# Mutating a nanobody against a bacterial DUF302 domain-containing protein

Target sequence: MNYYFSTTLKNSSFEDVKEKVTEALKQEGFGVLTNIDVKATLKKKIDVDFRPYEILGACNPHFAHKALLAEDKIGIMLPCNVIVEEVKNGDIIVSAVDPIASMGAVENNSLEDIAKEVQQKLKRVIDSL

Starting nanobody, numbered sequentially along the chain: QLQLVESGGGLVQPGGSLRLSCEASGSIDSSHIMAWYRQAPGKQRELVAWITYSGDPDYADSVKGRFTISRDNAKNTVYLQMNSLRPEDTAIYYCAALEFLPGEFEFHWGKGTPVTVSS

Predicted starting complex, target first:
């Protein structure tokens, strides 16, 4: 079992795909609260070149609150990360975490239903691109 | 500023039904999750139901199967159909809009509509 859902977009720009992903997330009730521009950060901090690669921290505050009430340390696993990357042939790959896989080490039955619902939403996001 | 106005609250007997409405002063779009919260005397405000722009709902366990949230984006309105009402459903019911902004989110709250379930 993979720890992510993924899709490849051809003939699309990195910036256009980021906008499309952000809109798809909103339609499923997720806002992008954090982001890491990995290419820019690596260039700035350690002076290495890297491909366009961005980590988006997606959050639904209702699910986040429910999860935090069920498991006080669950913030270690939040937010749900979605990555956008450009590969050498110019294709853009979007990948979203599978929360069933990422929370597999957390033994708490109250989280299972939340994780399944988030999984279904994130899979729909990937499938809509 | 987005303003939310609730209506439809009142007094109802156990087992009865009510339909709450919430009208927004502006467009409700994909940047908005719409929700109903409630607050009983002496208790914290609690989530009742929420619904995404695409119409995908979720419910608190205590109301699942009895309450239905829906939204009409063209009318900028959200509804809460409450069936099989119980005395423990007595509360002030608040409409809320969670607006997604770049790098943050903001809650907009209505003033609330009281619901009393009593024989």
């Amino acid at each position: 079992m993979n720890y992510y859902f993924s899709t490849t977009l051809k003939n699309s720009s990195f910036e256009d795909v980021k906008e499309k992903v952000t809109e798809a997330l909103k339609q499923e009730g997720f806002g992008v609260l954090t982001n890491i521009d990995v290419k820019a950060t690596l260039k700035k901090k350690i002076d290495v070149d890297f491909r366009p690669y961005e980590i988006l921290g997606a959050c639904n505050p209702h699910f986040a609150h429910k999860a935090l009430l069920a498991e006080d340390k669950i913030g270690i696993m939040l937010p749900c990360n979605v990555i956008v990357e450009e590969v050498k042939n110019g294709d853009i790959i979007v990948s979203a975490v599978d929360p069933i896989a990422s929370m597999g080490a957390v033994e708490n039955n109250s989280l299972e239903d939340i994780a399944k619902e988030v999984q279904q939403k994130l899979k729909r996001v990937i499938d809509s691109l | 500023q987005l303003q939310l106005v609730e209506s439809g609250g009142g007094l109802v007997q156990p087992g009865g039904s009510l339909r709450l409405s919430c009208e927004a002063s502006g467009s409700i779009d994909s940047s908005h999750i719409m929700a109903w919260y409630r607050q009983a005397p002496g208790k914290q405000r609690e989530l009742v139901a929420w619904i995404t722009y695409s119409g995908d709902p979720d419910y608190a366990d205590s109301v699942k199967g009895r309450f239905t949230i829906s939204r009409d984006n063209a009318k900028n309105t959200v509804y809460l159909q409450m069936n099989s009402l119980r005395p423990e459903d007595t509360a002030i019911y608040y409409c809320a809009a969670l607006e997604f902004l770049p790098g943050e989110f903001e809650f907009h709250w209505g003033k609330g509509t009281p619901v009393t379930v009593s024989s």

All structures and outcomes here are computed predictions, and none has been verified by experiment.

## L98V and G103N

What happens when the binder's CDR3 loop takes a valine at 98 and an asparagine at 103?

Result: The modelled interface improves, and both mutations are carried forward. Gly103 only grazes target Val32 and Leu33, whereas Asn103 forms a backbone-to-backbone hydrogen bond with Val32 and rests against Leu33. Val98 gives up most of leucine's contact with target Pro61. The new contacts point toward position 103, but neither mutation can be credited alone.

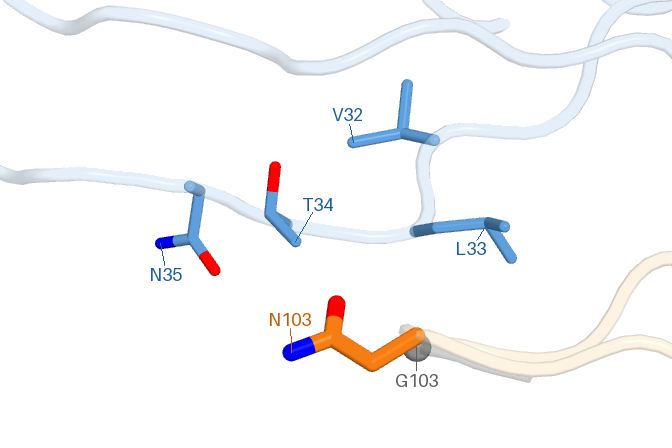
G103N beside target Val32, Leu33, Thr34 and Asn35, with the old side chain gray, the new one orange and the target's residues blue. Dashes in these pictures mark polar contacts in a single prediction; the discussion ignores those that don't recur across predictions.

## D58N

Does it matter if Asp58, in the binder's CDR2, loses its charge?

Result: Predicted binding is essentially unchanged, so Asp58 stays. The aspartate sits near target Glu117, another negative charge, and asparagine turns that pairing into a hydrogen bond. Elsewhere, binder Phe105 loses contact with target Gly31, which may offset any benefit.

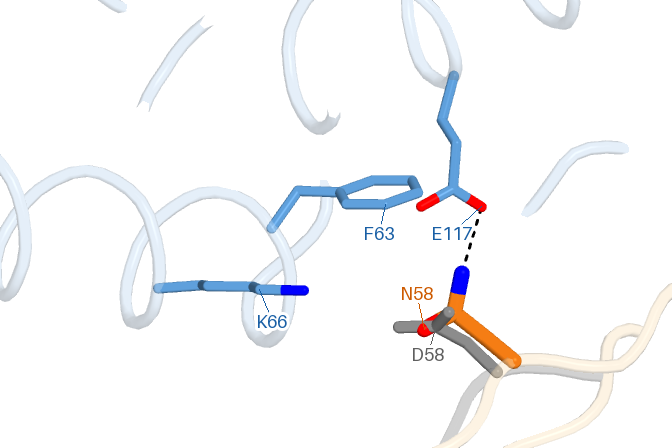
D58N with target Phe63, Lys66 and Glu117.

## S30Y and A35K

How does CDR1 respond to a tyrosine at 30 and a lysine at 35?

Result: The pair is expected to reduce affinity sharply and is dropped. Beforehand, binder Ser30 hydrogen-bonds to target Glu23, and Ala35 just reaches target His62. The variant cannot be placed reliably on the target. A long, charged lysine may fit poorly in alanine's space, but either mutation could be responsible.

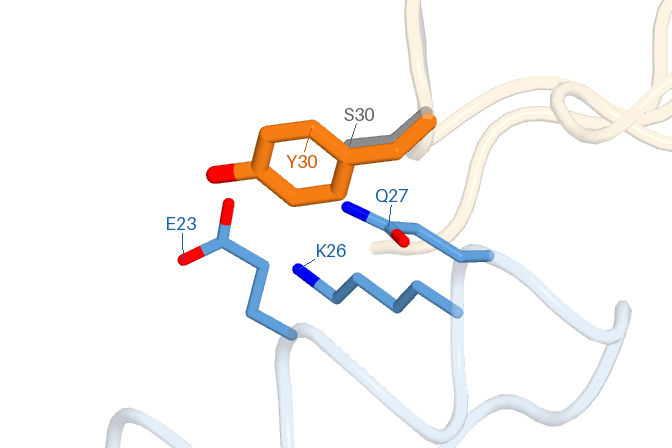
S30Y with target Glu23, Lys26 and Gln27.

## S30K

What about changing binder Ser30 alone, to lysine?

Result: Expected affinity holds about level, and serine is retained. Lysine could in principle pair with target Glu23, yet it loses serine's hydrogen bond and finds no lasting partner. That bond probably contributes little.

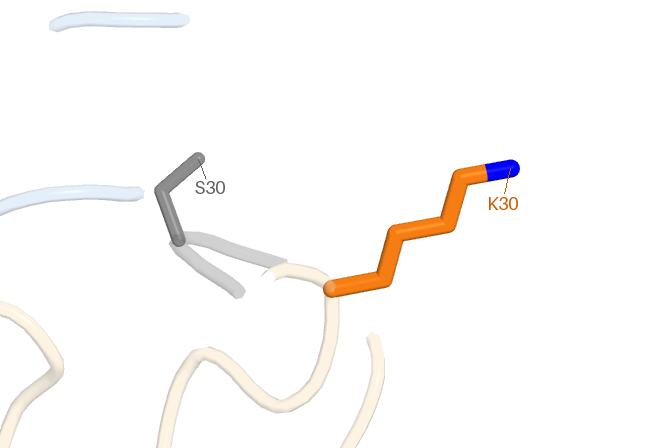
S30K, with the old binder laid onto the new pose and no target residue near enough to draw.

## S30N and F100T

What if asparagine goes in at binder position 30 while threonine replaces Phe100 in CDR3?

Result: The modelled interface deteriorates, and neither mutation is kept. Asn30 preserves the bond to target Glu23. Phe100, however, covers target Lys26, Gly29, Phe30 and Gly31, of which threonine reaches only Gly31.

Nearby contacts also shift. Binder Ser31 meets target Lys26, binder Phe105 leaves target Gly31, and binder Asn103 moves its backbone bond from target Val32 to Leu33 while losing its packing there. The reduced hydrophobic cover at 100 is a plausible cause, though this variant does not isolate it.

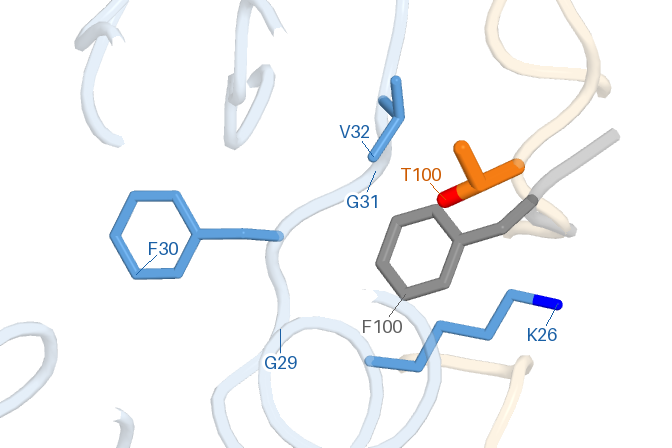
F100T with target Lys26, Gly29, Phe30, Gly31 and Val32.

## W50N and N103W

Can the binder trade a tryptophan in CDR2 for one in CDR3?

Result: The exchange is predicted to diminish binding severely and is discarded. It removes the ring of Trp50 from target Asn60, His62 and Phe63, and adds bulk where Asn103 meets target Val32 and Leu33. No dependable bound structure emerges, so the new contacts are unknown.

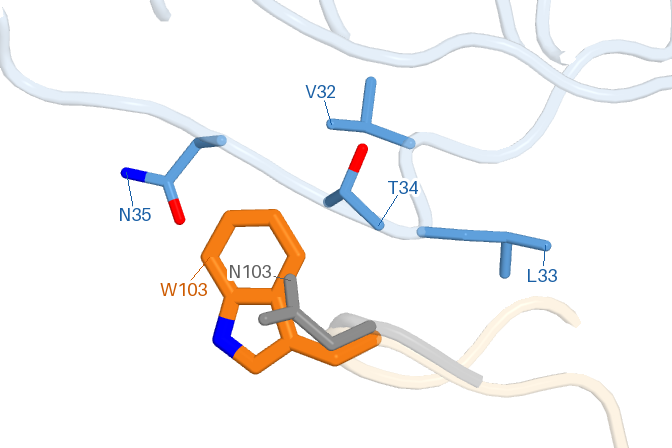
N103W with target Val32, Leu33, Thr34 and Asn35.

## F105D

What does aspartate do in place of the binder's Phe105, in CDR3?

Result: A large drop in affinity is expected, so Phe105 remains. In the best design so far, its ring lies against target Gly31, Leu33, Cys59 and Pro61. With aspartate, the binder's placement becomes uncertain. This largely nonpolar patch probably offers a charged group little in return for shedding its water.

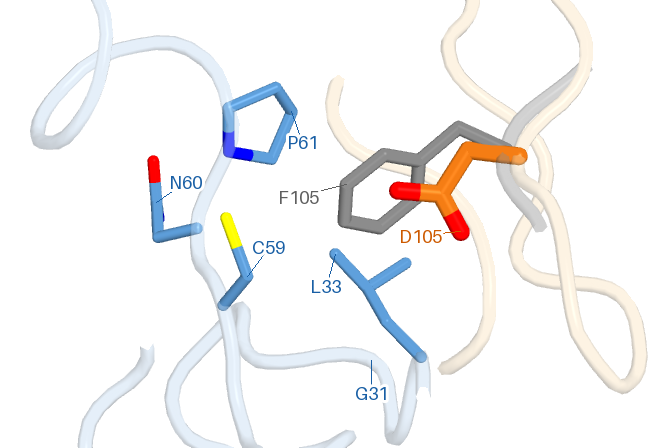
F105D with target Gly31, Leu33, Cys59, Asn60 and Pro61.

## T52P

How does proline fare at position 52 of CDR2?

Result: It is predicted to boost binding and joins the best design so far. Threonine and proline both lean on target Glu28, and the gains appear next door. Binder Ser54 adds a backbone-to-backbone hydrogen bond with target Gln27 and a hydrogen bond to Glu28, while the backbone of binder Asp56 bonds to target Lys121. Proline restricts backbone motion, so it may hold the loop in a shape that suits these bonds.

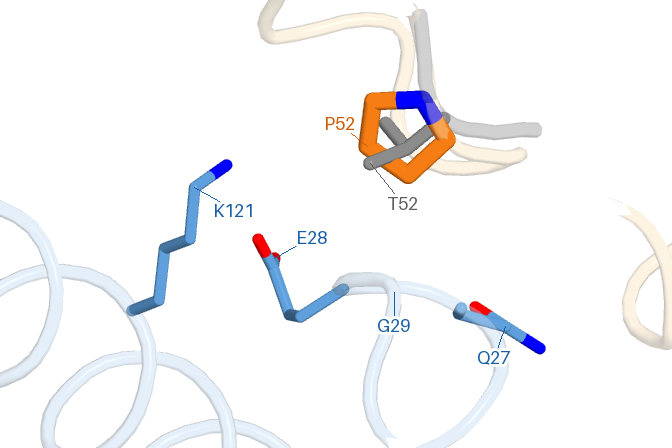
T52P with target Gln27, Glu28, Gly29 and Lys121.

## F100L

What follows when the binder's Phe100 becomes leucine?

Result: The mutation is expected to enhance affinity and is adopted. Leucine keeps the contacts with target Lys26, Gly29 and Gly31 but lets go of Phe30. Binder Asn103 gains a hydrogen bond to the backbone of target Leu33, while binder Phe105 loses target Gly31. A smaller hydrophobic side chain may cover enough of the patch while letting CDR3 settle more comfortably.

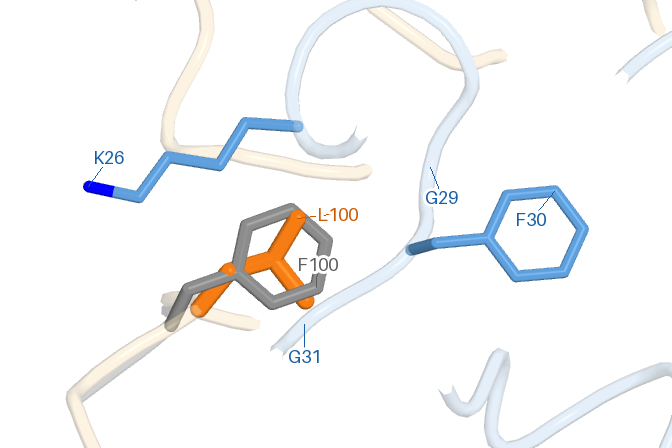
F100L with target Lys26, Gly29, Phe30 and Gly31.

## P52L

Does leucine suit binder position 52?

Result: The modelled interface deteriorates badly, and proline stays. Leucine still meets target Glu28, and binder Ile33 picks up target His62. But binder Trp50 parts from target Asn60, and target Gln27 loses both its contact with binder Tyr53 and its backbone-to-backbone bond with Ser54. This fits the idea that proline positions its neighbors.

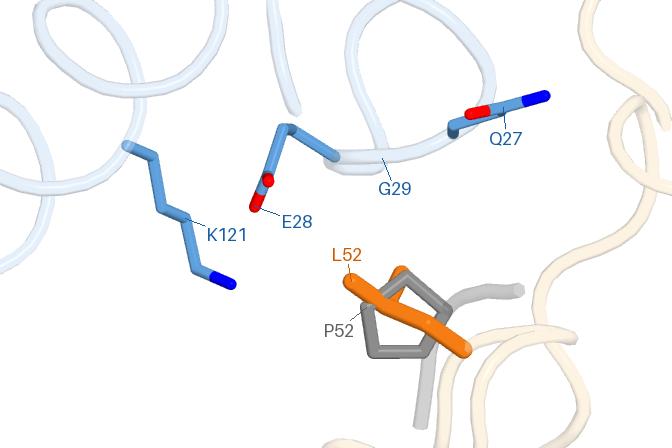
P52L with target Gln27, Glu28, Gly29 and Lys121.

## P52Y

What does an aromatic tyrosine do at the same position?

Result: Predicted binding falls steeply, leaving Pro52 in place. Tyrosine extends beyond target Glu28 to Gly29, Asn60 and Lys121, and hydrogen-bonds to Asn60. Binder Ile33 and Leu100 gain contacts too. However, binder Trp50 loses target Asn60, and binder Ser54 loses its bond to target Glu28. The ring seems to win its contacts by disturbing more useful ones.

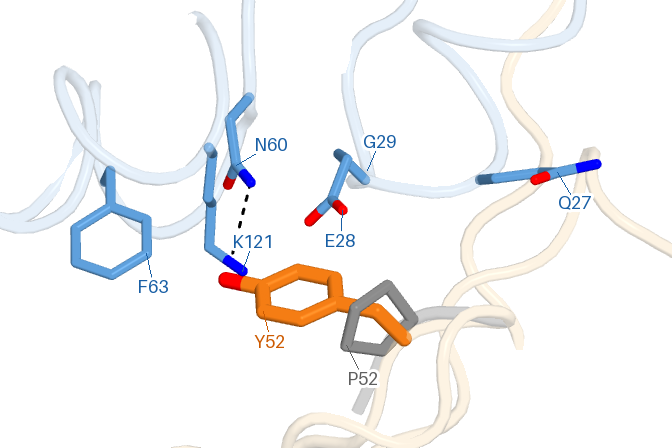
P52Y with target Gln27, Glu28, Gly29, Asn60, Phe63 and Lys121.

## N103G and E104W

What if CDR3 returns to glycine at 103 and takes a tryptophan at 104?

Result: Together they are expected to reduce affinity greatly, and both are set aside. Gly103 keeps the backbone bond with target Val32 but lacks asparagine's hydrogen bond and packing with Leu33. Trp104, like the glutamate it replaces, only skims that leucine. A floppier loop or an exposed tryptophan could each contribute.

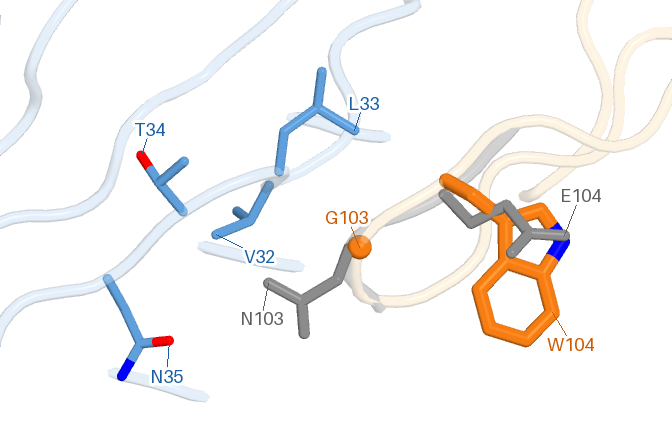
N103G and E104W with target Val32, Leu33, Thr34 and Asn35.

## V98Q

How does a polar glutamine compare with the binder's Val98?

Result: It is predicted to diminish binding substantially, so valine is kept. Valine sits at the fringe of target Pro61 and His62. Glutamine presses against His62 and hydrogen-bonds to it, while the binder's framework Tyr37 loses its own bond to that histidine. Glutamine may be displacing a better-placed partner.

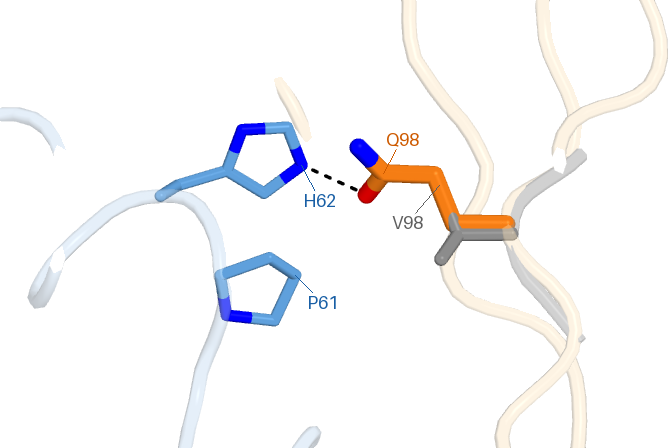
V98Q with target Pro61 and His62.

## S54N

What changes when Ser54 in CDR2 becomes asparagine?

Result: The modelled interface deteriorates, and Ser54 remains. Asparagine rests on target Gln27 and keeps the backbone-to-backbone bond, but loses serine's other hydrogen bonds, to the Gln27 backbone and to Glu28. Binder Asp56 escapes the like charges of target Glu28 and Glu117, yet forfeits its salt bridge with Lys121. Serine's short hydroxyl appears to fit this spot more closely.

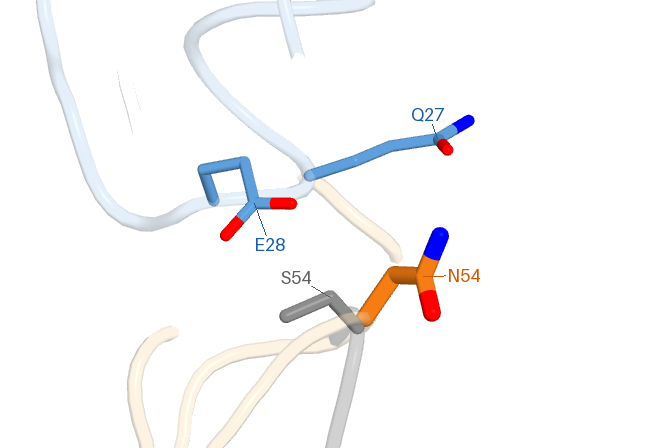
S54N with target Gln27 and Glu28.

## W50L

Can leucine stand in for the binder's Trp50?

Result: Affinity is expected to fall heavily, so tryptophan stays. Its ring spans target Asn60, His62, Phe63 and Lys121, while leucine reaches only His62. New contacts from binder Ile33 to target His62 and binder Asp58 to target Phe63 do not compensate. The site seems to need breadth as well as hydrophobicity.

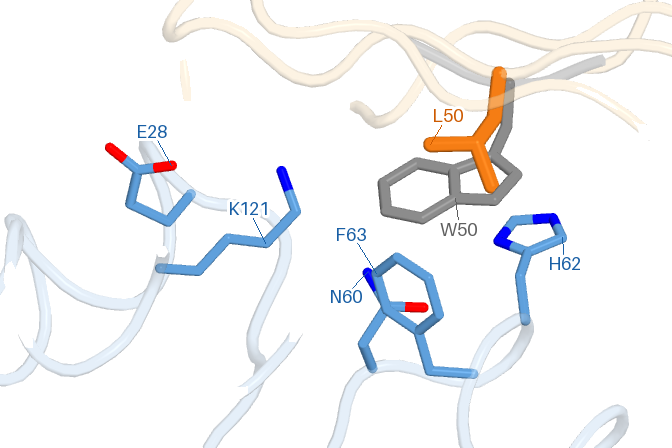
W50L with target Glu28, Asn60, His62, Phe63 and Lys121.

## N103D

What is the effect of a negative charge at binder position 103?

Result: Predicted binding is about the same, and Asn103 is retained. Aspartate keeps the backbone bond with target Val32 while losing the hydrogen bond and packing with Leu33. Those contacts therefore look dispensable, and their loss alone is unlikely to explain the outcome of N103G with E104W.

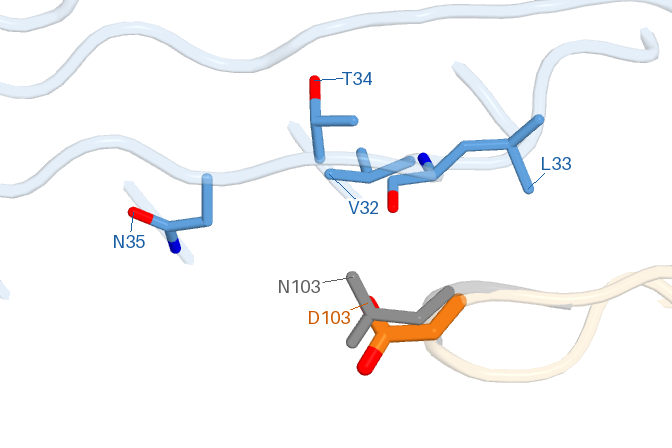
N103D with target Val32, Leu33, Thr34 and Asn35.

## The design with T52P, L98V, F100L and G103N

The best design overall carries these four mutations. Its interface is modelled with confidence, and it is predicted to bind far better than the starting nanobody.

Final sequence: QLQLVESGGGLVQPGGSLRLSCEASGSIDSSHIMAWYRQAPGKQRELVAWIPYSGDPDYADSVKGRFTISRDNAKNTVYLQMNSLRPEDTAIYYCAAVELLPNEFEFHWGKGTPVTVSS

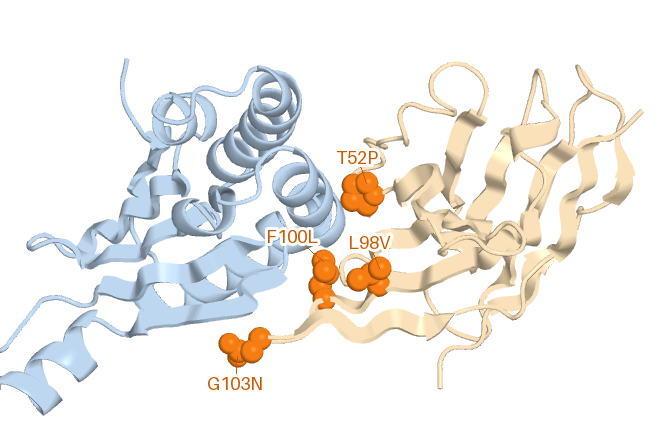
The whole final complex, with the target pale blue, the binder pale orange and the side chains that differ from the start as orange spheres.

## What this target wants from a binder

The predictions favor hydrophobic cover in three places: a broad Trp50 over target Asn60, His62 and Phe63; Phe105 on target Leu33, Cys59 and Pro61; and Leu100, in preference to phenylalanine, across target Lys26, Gly29 and Gly31.

In CDR2, they favor a compact, rigid Pro52 and a small Ser54 that hydrogen-bonds to target Gln27 and Glu28. Binder Asp56 forms salt bridges with target Lys121 and Arg124, though no variant tests it directly. In CDR3, asparagine or aspartate serves at 103, with the backbone bonded to the target's strand at Val32. A small, nonpolar Val98 appears to leave target His62 free for binder Tyr37.

Binder positions 30 and 58 show some tolerance, accepting lysine and asparagine respectively. The predictions argue against shrinking Trp50, adding bulk at 52, lengthening Ser54 to asparagine, placing glutamine at 98 or putting a negative charge at 105. They also disfavor new contacts that come at the expense of well-placed neighbors.